# Fitting an antibody to a transposase-like domain

How does an antibody grip a surface where charged groups lie among polar and greasy ones? Burying hydrophobic side chains releases water, but burying a charge is costly without a partner. The target posing this problem is a transposase-like Mu C-terminal domain-containing protein from an unclassified Sulfuricurvum.

Target sequence: MSAVPSYSPIIREVVNGGVTFNNQRYEHEELHGYEGSDVKLDLEIDVDTEKECFRIYTMFDDEICVIEIGDVESIGELS

Starting antibody Fv: VH: EVKLLESGPGLVQPSQTLSLTCTVSGFSLTDFGVSWVRQPPGKGLEWIAAIWLGGGKLYNSALKSRLSINRDTSKSQVFLKMNSLQTEDTAIYFCTRLTVGGTIQYWGPGTMVTVSS VL: DIQMTQSPPSLSASLGDKVTITCQASQDIYEGLAWYQQKPGKAPRQLIRYAVFNSLGTPSRFSGSGSGRDFSFSISNVASEDIASYYCLQWNDLYTFGAGTKLEIK

Co-folded model of the target and the binder:
């Protein structure tokens, strides 16, 4: 008997060693081995520092890597 | 524990300049940005300005010519100035902390500013 | 500038209902949308960020969905403590709040 998931996962295709979420690109060396594959993204918030990360998984829920979310200036905001 | 506390003049007259201070504790201004949001009585929320953790500044386009946001990271303070006040600037002014990704997470209790002659 | 159209402006529900509030952006904002709860006389509280992720401490009966321009926020099993105004916020290009939805319990 399997449980029915409560939430739809966030799924993105790996392109050039990265994924795109919220019009921002997140790259990691471990993602190169999954080029062209779909991966799952889950948001994690560190309870002590409150910094945000994406934990990235295969479609079979094997962890691939963790990528920190950078500040808006560091990830592409230019005025 | 993250805290933000707004302080300001309460009552001001039209044409004067509003000066607000947000004093923060529980985090460093070099680690998280801060923004200002206002709410006129009985109305919705309006974002005003932000200052990023790296010091970059953003302003609401309609208000930009009247606004200045600054900070003193050593005093854990963020400052908002708004020139040429009018009665429609009457609102509760909230100081907020941004996440590193830029969304608004923590809010101060707000301070009421009444612009009246 | 990005406009946010939030619907409905007010909403009345019975305890235990599921309610849904929508926001539509004037242009693509990808997943740069959050939902806030504001109880009378209080500062807002963020419930959901990046359209779909519950913020720390948000009960699972609150949920968000959508991407791009069309977004939904739902409360399942509505309780009396859910009496509040709800706002969406886009932060893809500057910051824009929706006009708000006032939820009442009958």
């Amino acid at each position: 008997m399997s449980a029915v998931p409560s939430y739809s996962p966030i799924i993105r295709e790996v392109v050039n060693g990265g994924v795109t979420f919220n019009n921002q690109r997140y790259e990691h060396e471990e993602l190169h081995g999954y080029e062209g594959s779909d991966v799952k993204l889950d948001l994690e918030i560190d309870v002590d520092t409150e910094k945000e990360c994406f934990r990235i998984y295969t479609m079979f829920d094997d962890e691939i890597c963790v990528i920190e979310i950078g500040d808006v200036e560091s990830i592409g905001e230019l005025s | 524990e993250v805290k933000l506390l707004e302080s300001g003049p309460g009552l001001v007259q039209p044409s004067q300049t509003l000066s607000l201070t947000c004093t923060v504790s529980g985090f460093s201004l070099t680690d998280f940005g801060v923004s200002w949001v206002r709410q006129p009585p009985g109305k919705g929320l309006e974002w005003i300005a932000a200052i990023w953790l790296g010091g970059g500044k953003l302003y609401n386009s309609a208000l930009k010519s009247r606004l200045s946001i600054n900070r003193d990271t050593s005093k854990s303070q963020v400052f908002l100035k708004m020139n040429s006040l009018q009665t429609e600037d009457t609102a509760i002014y909230f100081c907020t902390r941004l996440t590193v990704g830029g969304t608004i997470q923590y809010w101060g209790p707000g301070t009421m500013v009444t612009v009246s002659s | 500038d990005i406009q946010m159209t939030q619907s409905p402006p007010s909403l009345s529900a019975s305890l235990g209902d599921k309610v849904t509030i929508t926001c539509q952006a004037s242009q693509d904002i990808y997943e740069g949308l959050a939902w806030y709860q504001q109880k009378p006389g209080k500062a807002p509280r963020q419930l959901i960020r990046y359209a779909v992720f519950n913020s720390l401490g948000t009960p699972s009966r609150f949920s968000g969905s959508g991407s791009g321009r069309d977004f939904s926020f739902s409360i399942s099993n509505v309780a009396s403590e859910d009496i509040a105004s709800y706002y969406c916020l886009q932060w893809n290009d500057l910051y824009t709040f929706g006009a708000g939805t006032k939820l009442e319990i009958k």

HC and LC mark the antibody's heavy and light chains, each numbered sequentially. All structures and binding effects here come from prediction, not laboratory measurement. Each mutant is built on and compared with the incumbent, the best design so far.

## 1. LC R49K

Problem: Framework residue LC R49 lies against target L43 and forms a salt bridge with target E52. Can lysine stand in?

Solution: Predicted binding is weaker, and no reliable pose emerges. Charge alone seems insufficient; arginine's reach and flat guanidinium group may matter.

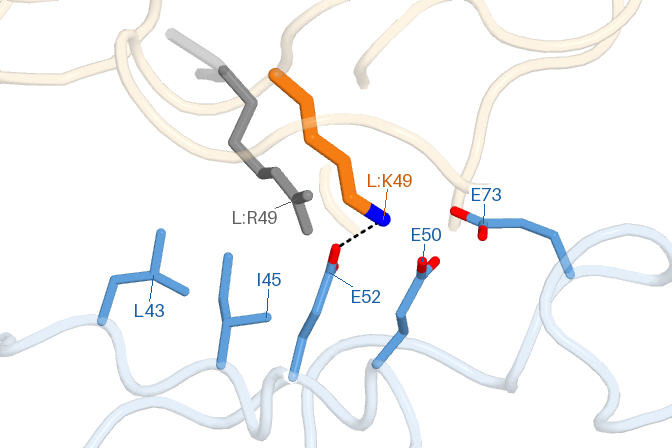
LC R49K near target L43, E50 and E52, with the old side chain gray, the new orange and target residues blue. Each close-up shows one of several predicted models, with close polar atoms joined by dashes; the discussion ignores those that don't recur across predictions.

## 2. HC R97F

Problem: HC R97, in CDR-H3, makes a salt bridge with target E50. What does phenylalanine do here?

Solution: Computed binding goes down, leaving the pose uncertain. A neutral ring presumably deprives the carboxylate of its partner.

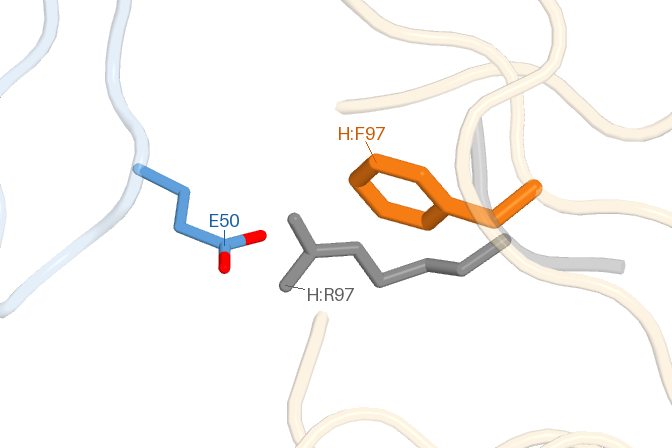
HC R97F near target E50.

## 3. LC L56F

Problem: LC L56, in CDR-L2, rests on target I45. How does a larger hydrophobe fare?

Solution: Predicted binding is about the same, so the incumbent stays. Phenylalanine holds no lasting contact, suggesting that the leucine's contact contributes little.

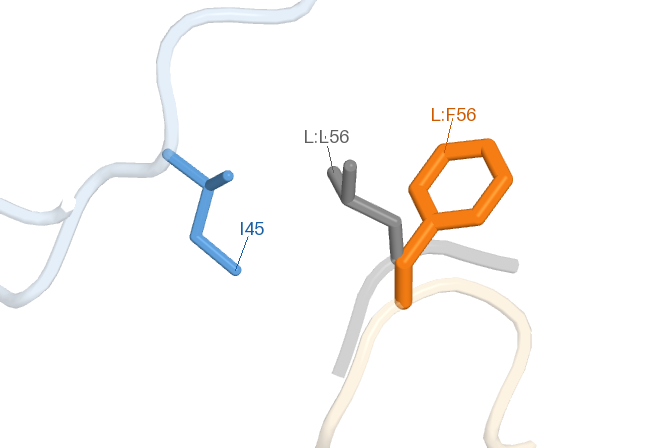
LC L56F near target I45.

## 4. LC E31F

Problem: LC E31, in CDR-L1, pairs with target R12, touches F21 and hydrogen-bonds with N22. What follows from an aromatic replacement?

Solution: The modelled interaction gets weaker, with no dependable pose. Phenylalanine offers neither charge nor side-chain hydrogen bonds, which probably undoes this polar network.

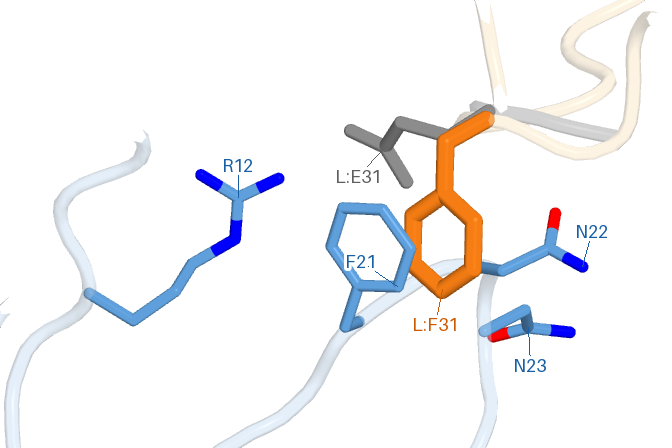
LC E31F overlaid on the incumbent's pose, near target R12, F21 and N22.

## 5. HC W52Y/LC L56R

Problem: HC W52, in CDR-H2, leans on target E73, and LC L56 on target I45. What happens when both change?

Solution: Predicted binding is stronger, and both replacements carry forward. HC Y52 touches target V72 as well as E73, LC R56 finds no stable contact, and HC V100 leaves target G70. The smaller ring may sit better, or the added charge may suit this acidic target; neither replacement can be credited separately.

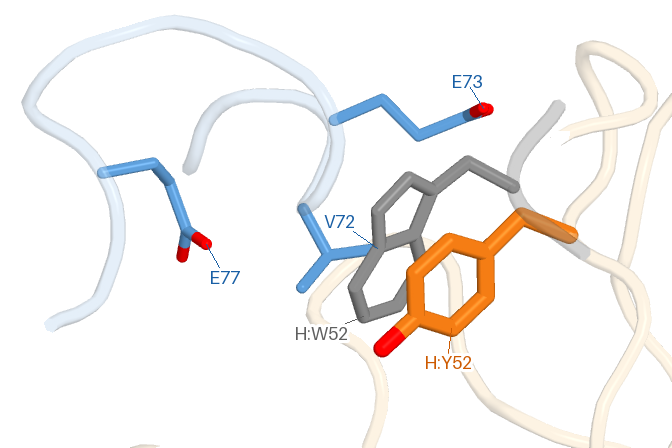
HC W52Y near target V72, E73 and E77.

## 6. LC Y50M

Problem: LC Y50, in CDR-L2, covers target F21 and N22. How does flexible methionine compare?

Solution: Computed binding goes down sharply, and the pose cannot be trusted. These residues likely need a broad, rigid ring to lie against.

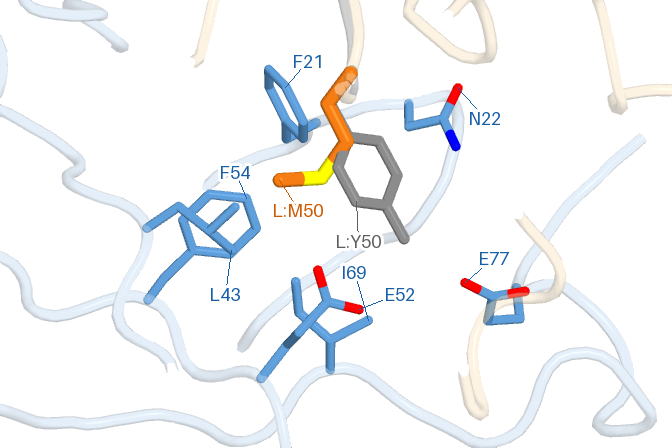
LC Y50M overlaid on the incumbent's pose, near target F21, N22 and L43.

## 7. LC Y30N

Problem: LC Y30, in CDR-L1, spans target N22 and N23. How does asparagine fare among asparagines?

Solution: Predicted binding is weaker. LC N30 reaches only target N22, so matching polarity apparently cannot replace the ring's surface.

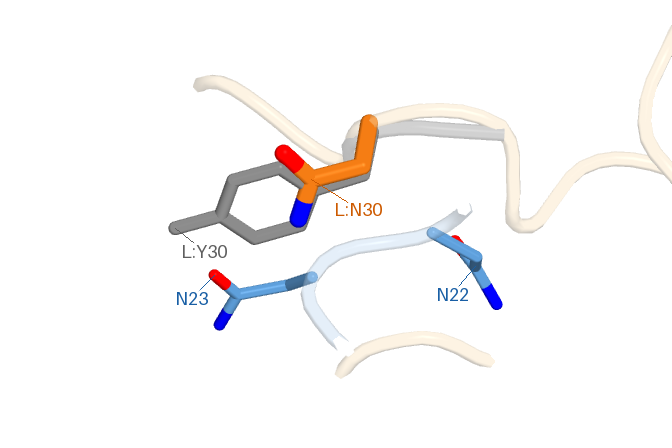
LC Y30N near target N22 and N23.

## 8. LC G32E

Problem: The backbone of LC G32, in CDR-L1, hydrogen-bonds to target N22. What does adding glutamate do?

Solution: The modelled interaction gets much weaker, without a credible pose. A long, charged side chain may obstruct the backbone's close approach.

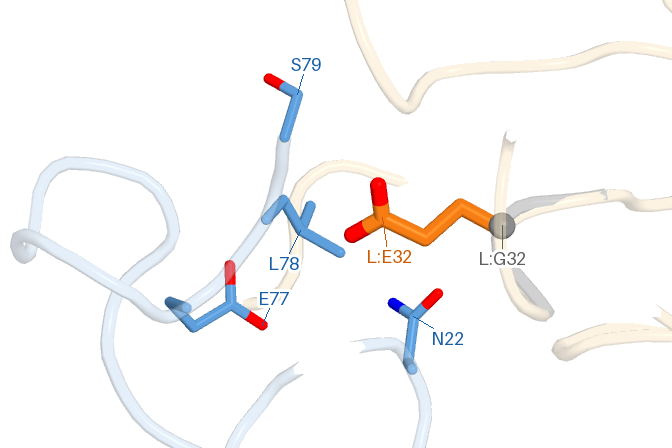
LC G32E overlaid on the incumbent's pose, near target N22, E77 and L78.

## 9. HC G102D

Problem: HC G102, in CDR-H3, only grazes target V72. What is the effect of aspartate?

Solution: Computed binding goes down steeply, and no clear pose remains. The loop may need glycine's small size or flexibility, and nearby target acids could add repulsion.

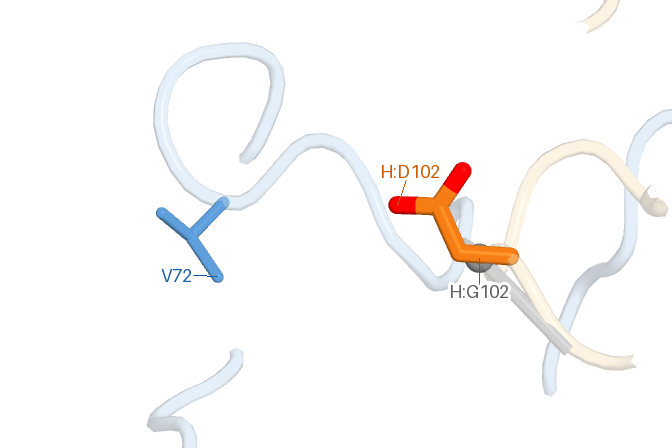
HC G102D near target V72.

## 10. HC G54S

Problem: HC G54, in CDR-H2, hydrogen-bonds through its backbone to target E73. What does serine change?

Solution: The modelled interaction gets stronger, making this mutant the incumbent. HC S54 bonds to target E73 through its side chain, while HC G56 loses its backbone bond to that residue. A hydroxyl may be the better-placed donor for this helical glutamate.

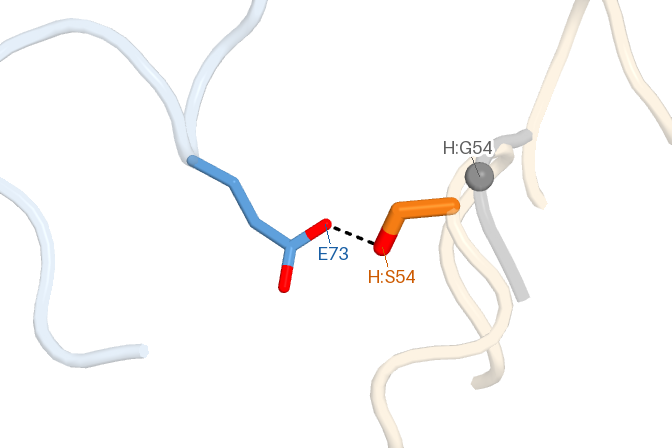
HC G54S near target E73.

## 11. HC F32H

Problem: HC F32, in CDR-H1, brushes target T49 and E50. Does a more polar ring make a difference?

Solution: Predicted binding is essentially unchanged, and the incumbent stands. Histidine makes no persistent contact, so this position seems peripheral.

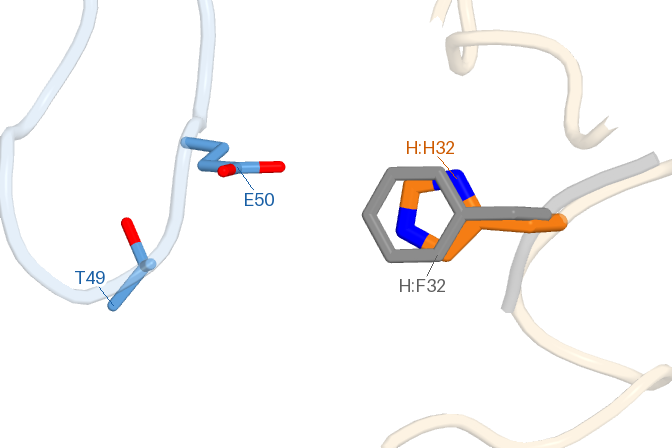
HC F32H near target T49 and E50.

## 12. HC G33D

Problem: HC G33, in CDR-H1, has no regular contact with the target. What happens with aspartate?

Solution: Computed binding goes down. Aspartate also stays clear of the target, so the effect is probably indirect. HC Y52 and V100 lose their packing and backbone bond, respectively, with target V72, and HC Y106 loses its hydrogen bond to target E50. New contacts, including HC G101 with target E52, apparently fail to compensate.

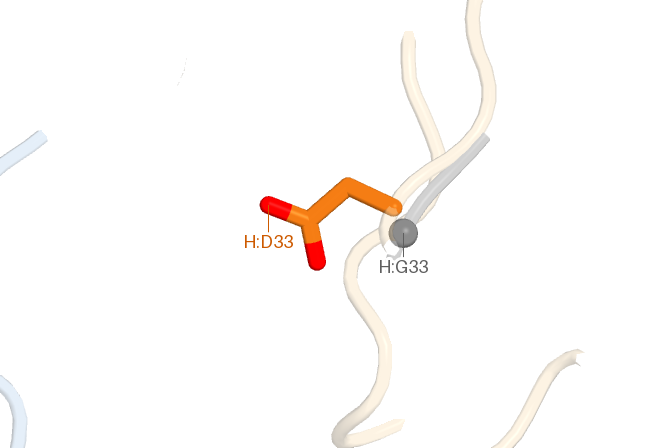
HC G33D, with no target residue close enough to draw.

## 13. HC G101D

Problem: HC G101, in CDR-H3, skims target E52, I69, G70 and V72. How does aspartate fare here?

Solution: Predicted binding is far weaker, and the placement becomes unreliable. The carboxylate plausibly crowds a narrow space and repels target E52.

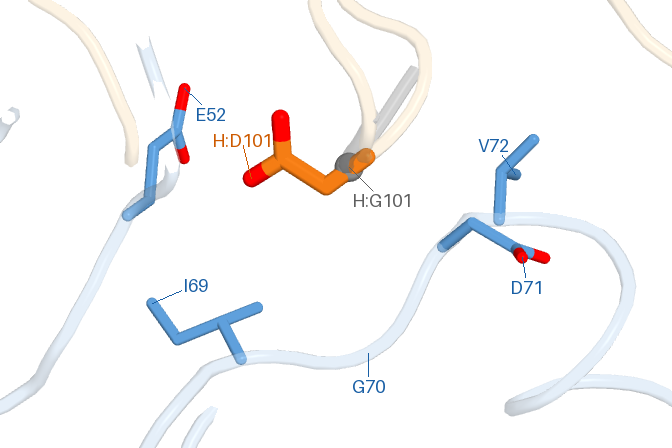
HC G101D near target E52, I69, G70 and V72.

## 14. HC L53R

Problem: HC L53, in CDR-H2, sits against target D71. What does arginine change?

Solution: Computed binding goes up greatly, and the replacement is kept. HC R53 forms a salt bridge with target D71, and LC Y50 gains contact with target L43. Giving the aspartate a counter-charge in place of a greasy neighbour likely explains the gain.

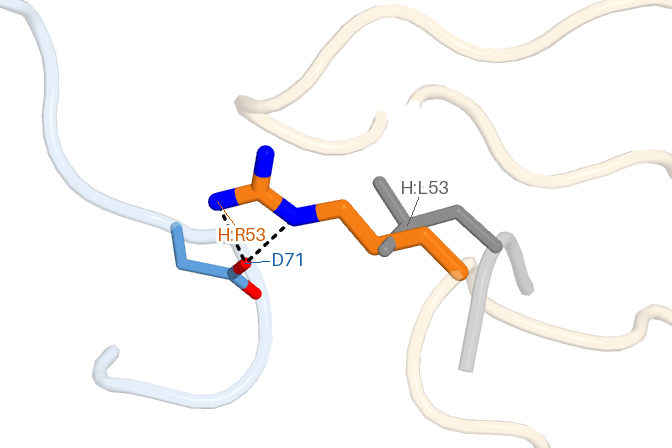
HC L53R near target D71.

## 15. LC Y30L

Problem: LC Y30 lies across target N22 and N23. Can leucine take its place?

Solution: The modelled interaction gets weaker. Leucine touches both asparagines, although LC Y50 loses target L43. Contacts alone explain little here; together with mutant 7, the result suggests that a flat ring suits these amides.

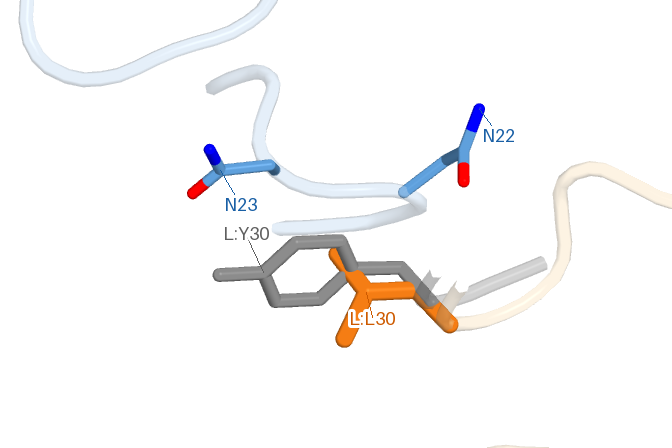
LC Y30L near target N22 and N23.

## 16. HC Y52N

Problem: HC Y52 nestles against target V72 and E73. How does a small amide compare?

Solution: Predicted binding is much weaker. Asparagine makes only glancing contact with target G76 and E77, and probably lacks the surface to cover the helix.

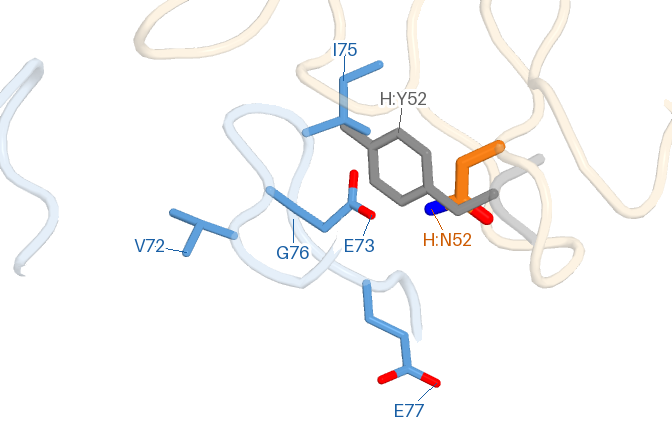
HC Y52N near target V72, E73, G76 and E77.

## 17. HC Y52K

Problem: One of HC Y52's two target partners, V72 and E73, is acidic. What does lysine do?

Solution: Computed binding goes down heavily. Lysine forms a salt bridge with target E77 instead, and HC L58 also meets E77. Meanwhile, HC S54 and V100 lose their hydrogen bonds to target E73 and V72. As with asparagine, removing the ring seems to loosen the hold on this helix.

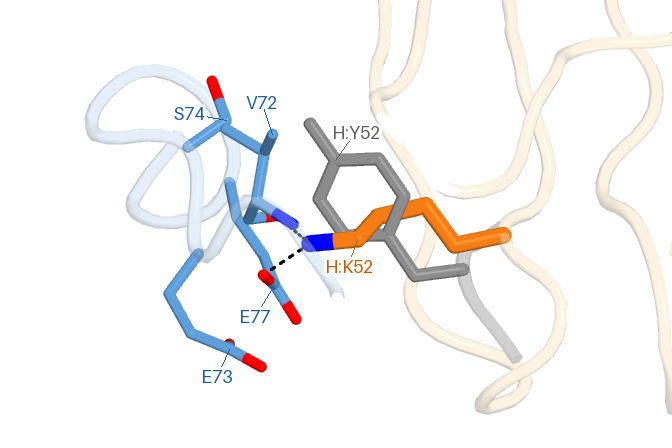
HC Y52K near target V72, E73 and E77.

## 18. HC G102W

Problem: HC G102 makes only faint contact with target V72. What happens with tryptophan?

Solution: The modelled interaction gets far weaker, with no convincing pose. Since charged and bulky neutral replacements both fare poorly, space or backbone shape is the likelier constraint.

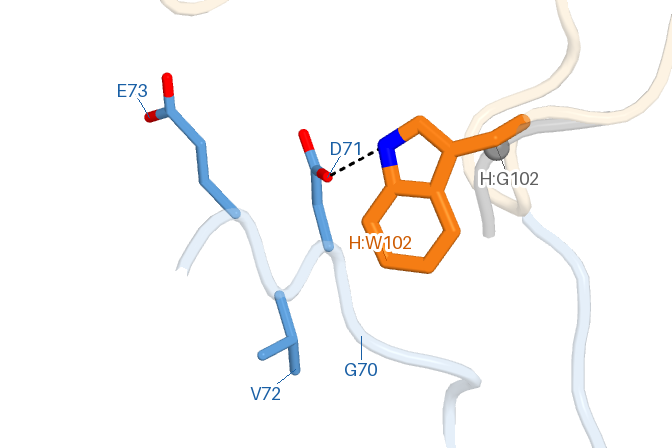
HC G102W near target G70, D71, V72 and E73.

## What this target wants

The best design is mutant 14, carrying HC W52Y/L53R/G54S and LC L56R. Its predicted binding is far stronger than at the start, and its interface is modelled with confidence.

Final sequence: VH: EVKLLESGPGLVQPSQTLSLTCTVSGFSLTDFGVSWVRQPPGKGLEWIAAIYRSGGKLYNSALKSRLSINRDTSKSQVFLKMNSLQTEDTAIYFCTRLTVGGTIQYWGPGTMVTVSS VL: DIQMTQSPPSLSASLGDKVTITCQASQDIYEGLAWYQQKPGKAPRQLIRYAVFNSRGTPSRFSGSGSGRDFSFSISNVASEDIASYYCLQWNDLYTFGAGTKLEIK

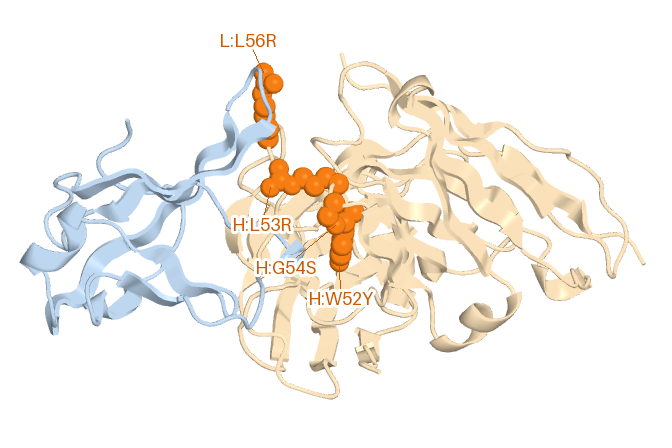
The final complex, with the target pale blue, the antibody pale orange and changed side chains as orange spheres.

Along target D71–E73, the predictions favor an aromatic ring at HC 52, arginine at HC 53 and a small hydrogen-bond donor at HC 54. They also favor keeping LC R49 against target E52 and LC E31 against target R12. HC R97 is preferred over phenylalanine, although its starting salt bridge is not among the final contacts.

Around target F21–N23, tyrosines are favored at LC 30 and 50. LC F53 covers target I10, F21, L43 and F54, while HC V100 bonds to the backbone of target V72 and HC Y106 to target E50, but these positions are untested. HC 32 and LC 56 appear more tolerant; LC R56 ends up touching target V47.

The predictions argue against acids at HC 33, 101 and 102 or LC 32, against bulk at HC 102, and against trading an interface ring for a salt bridge that comes at the cost of neighbouring hydrogen bonds.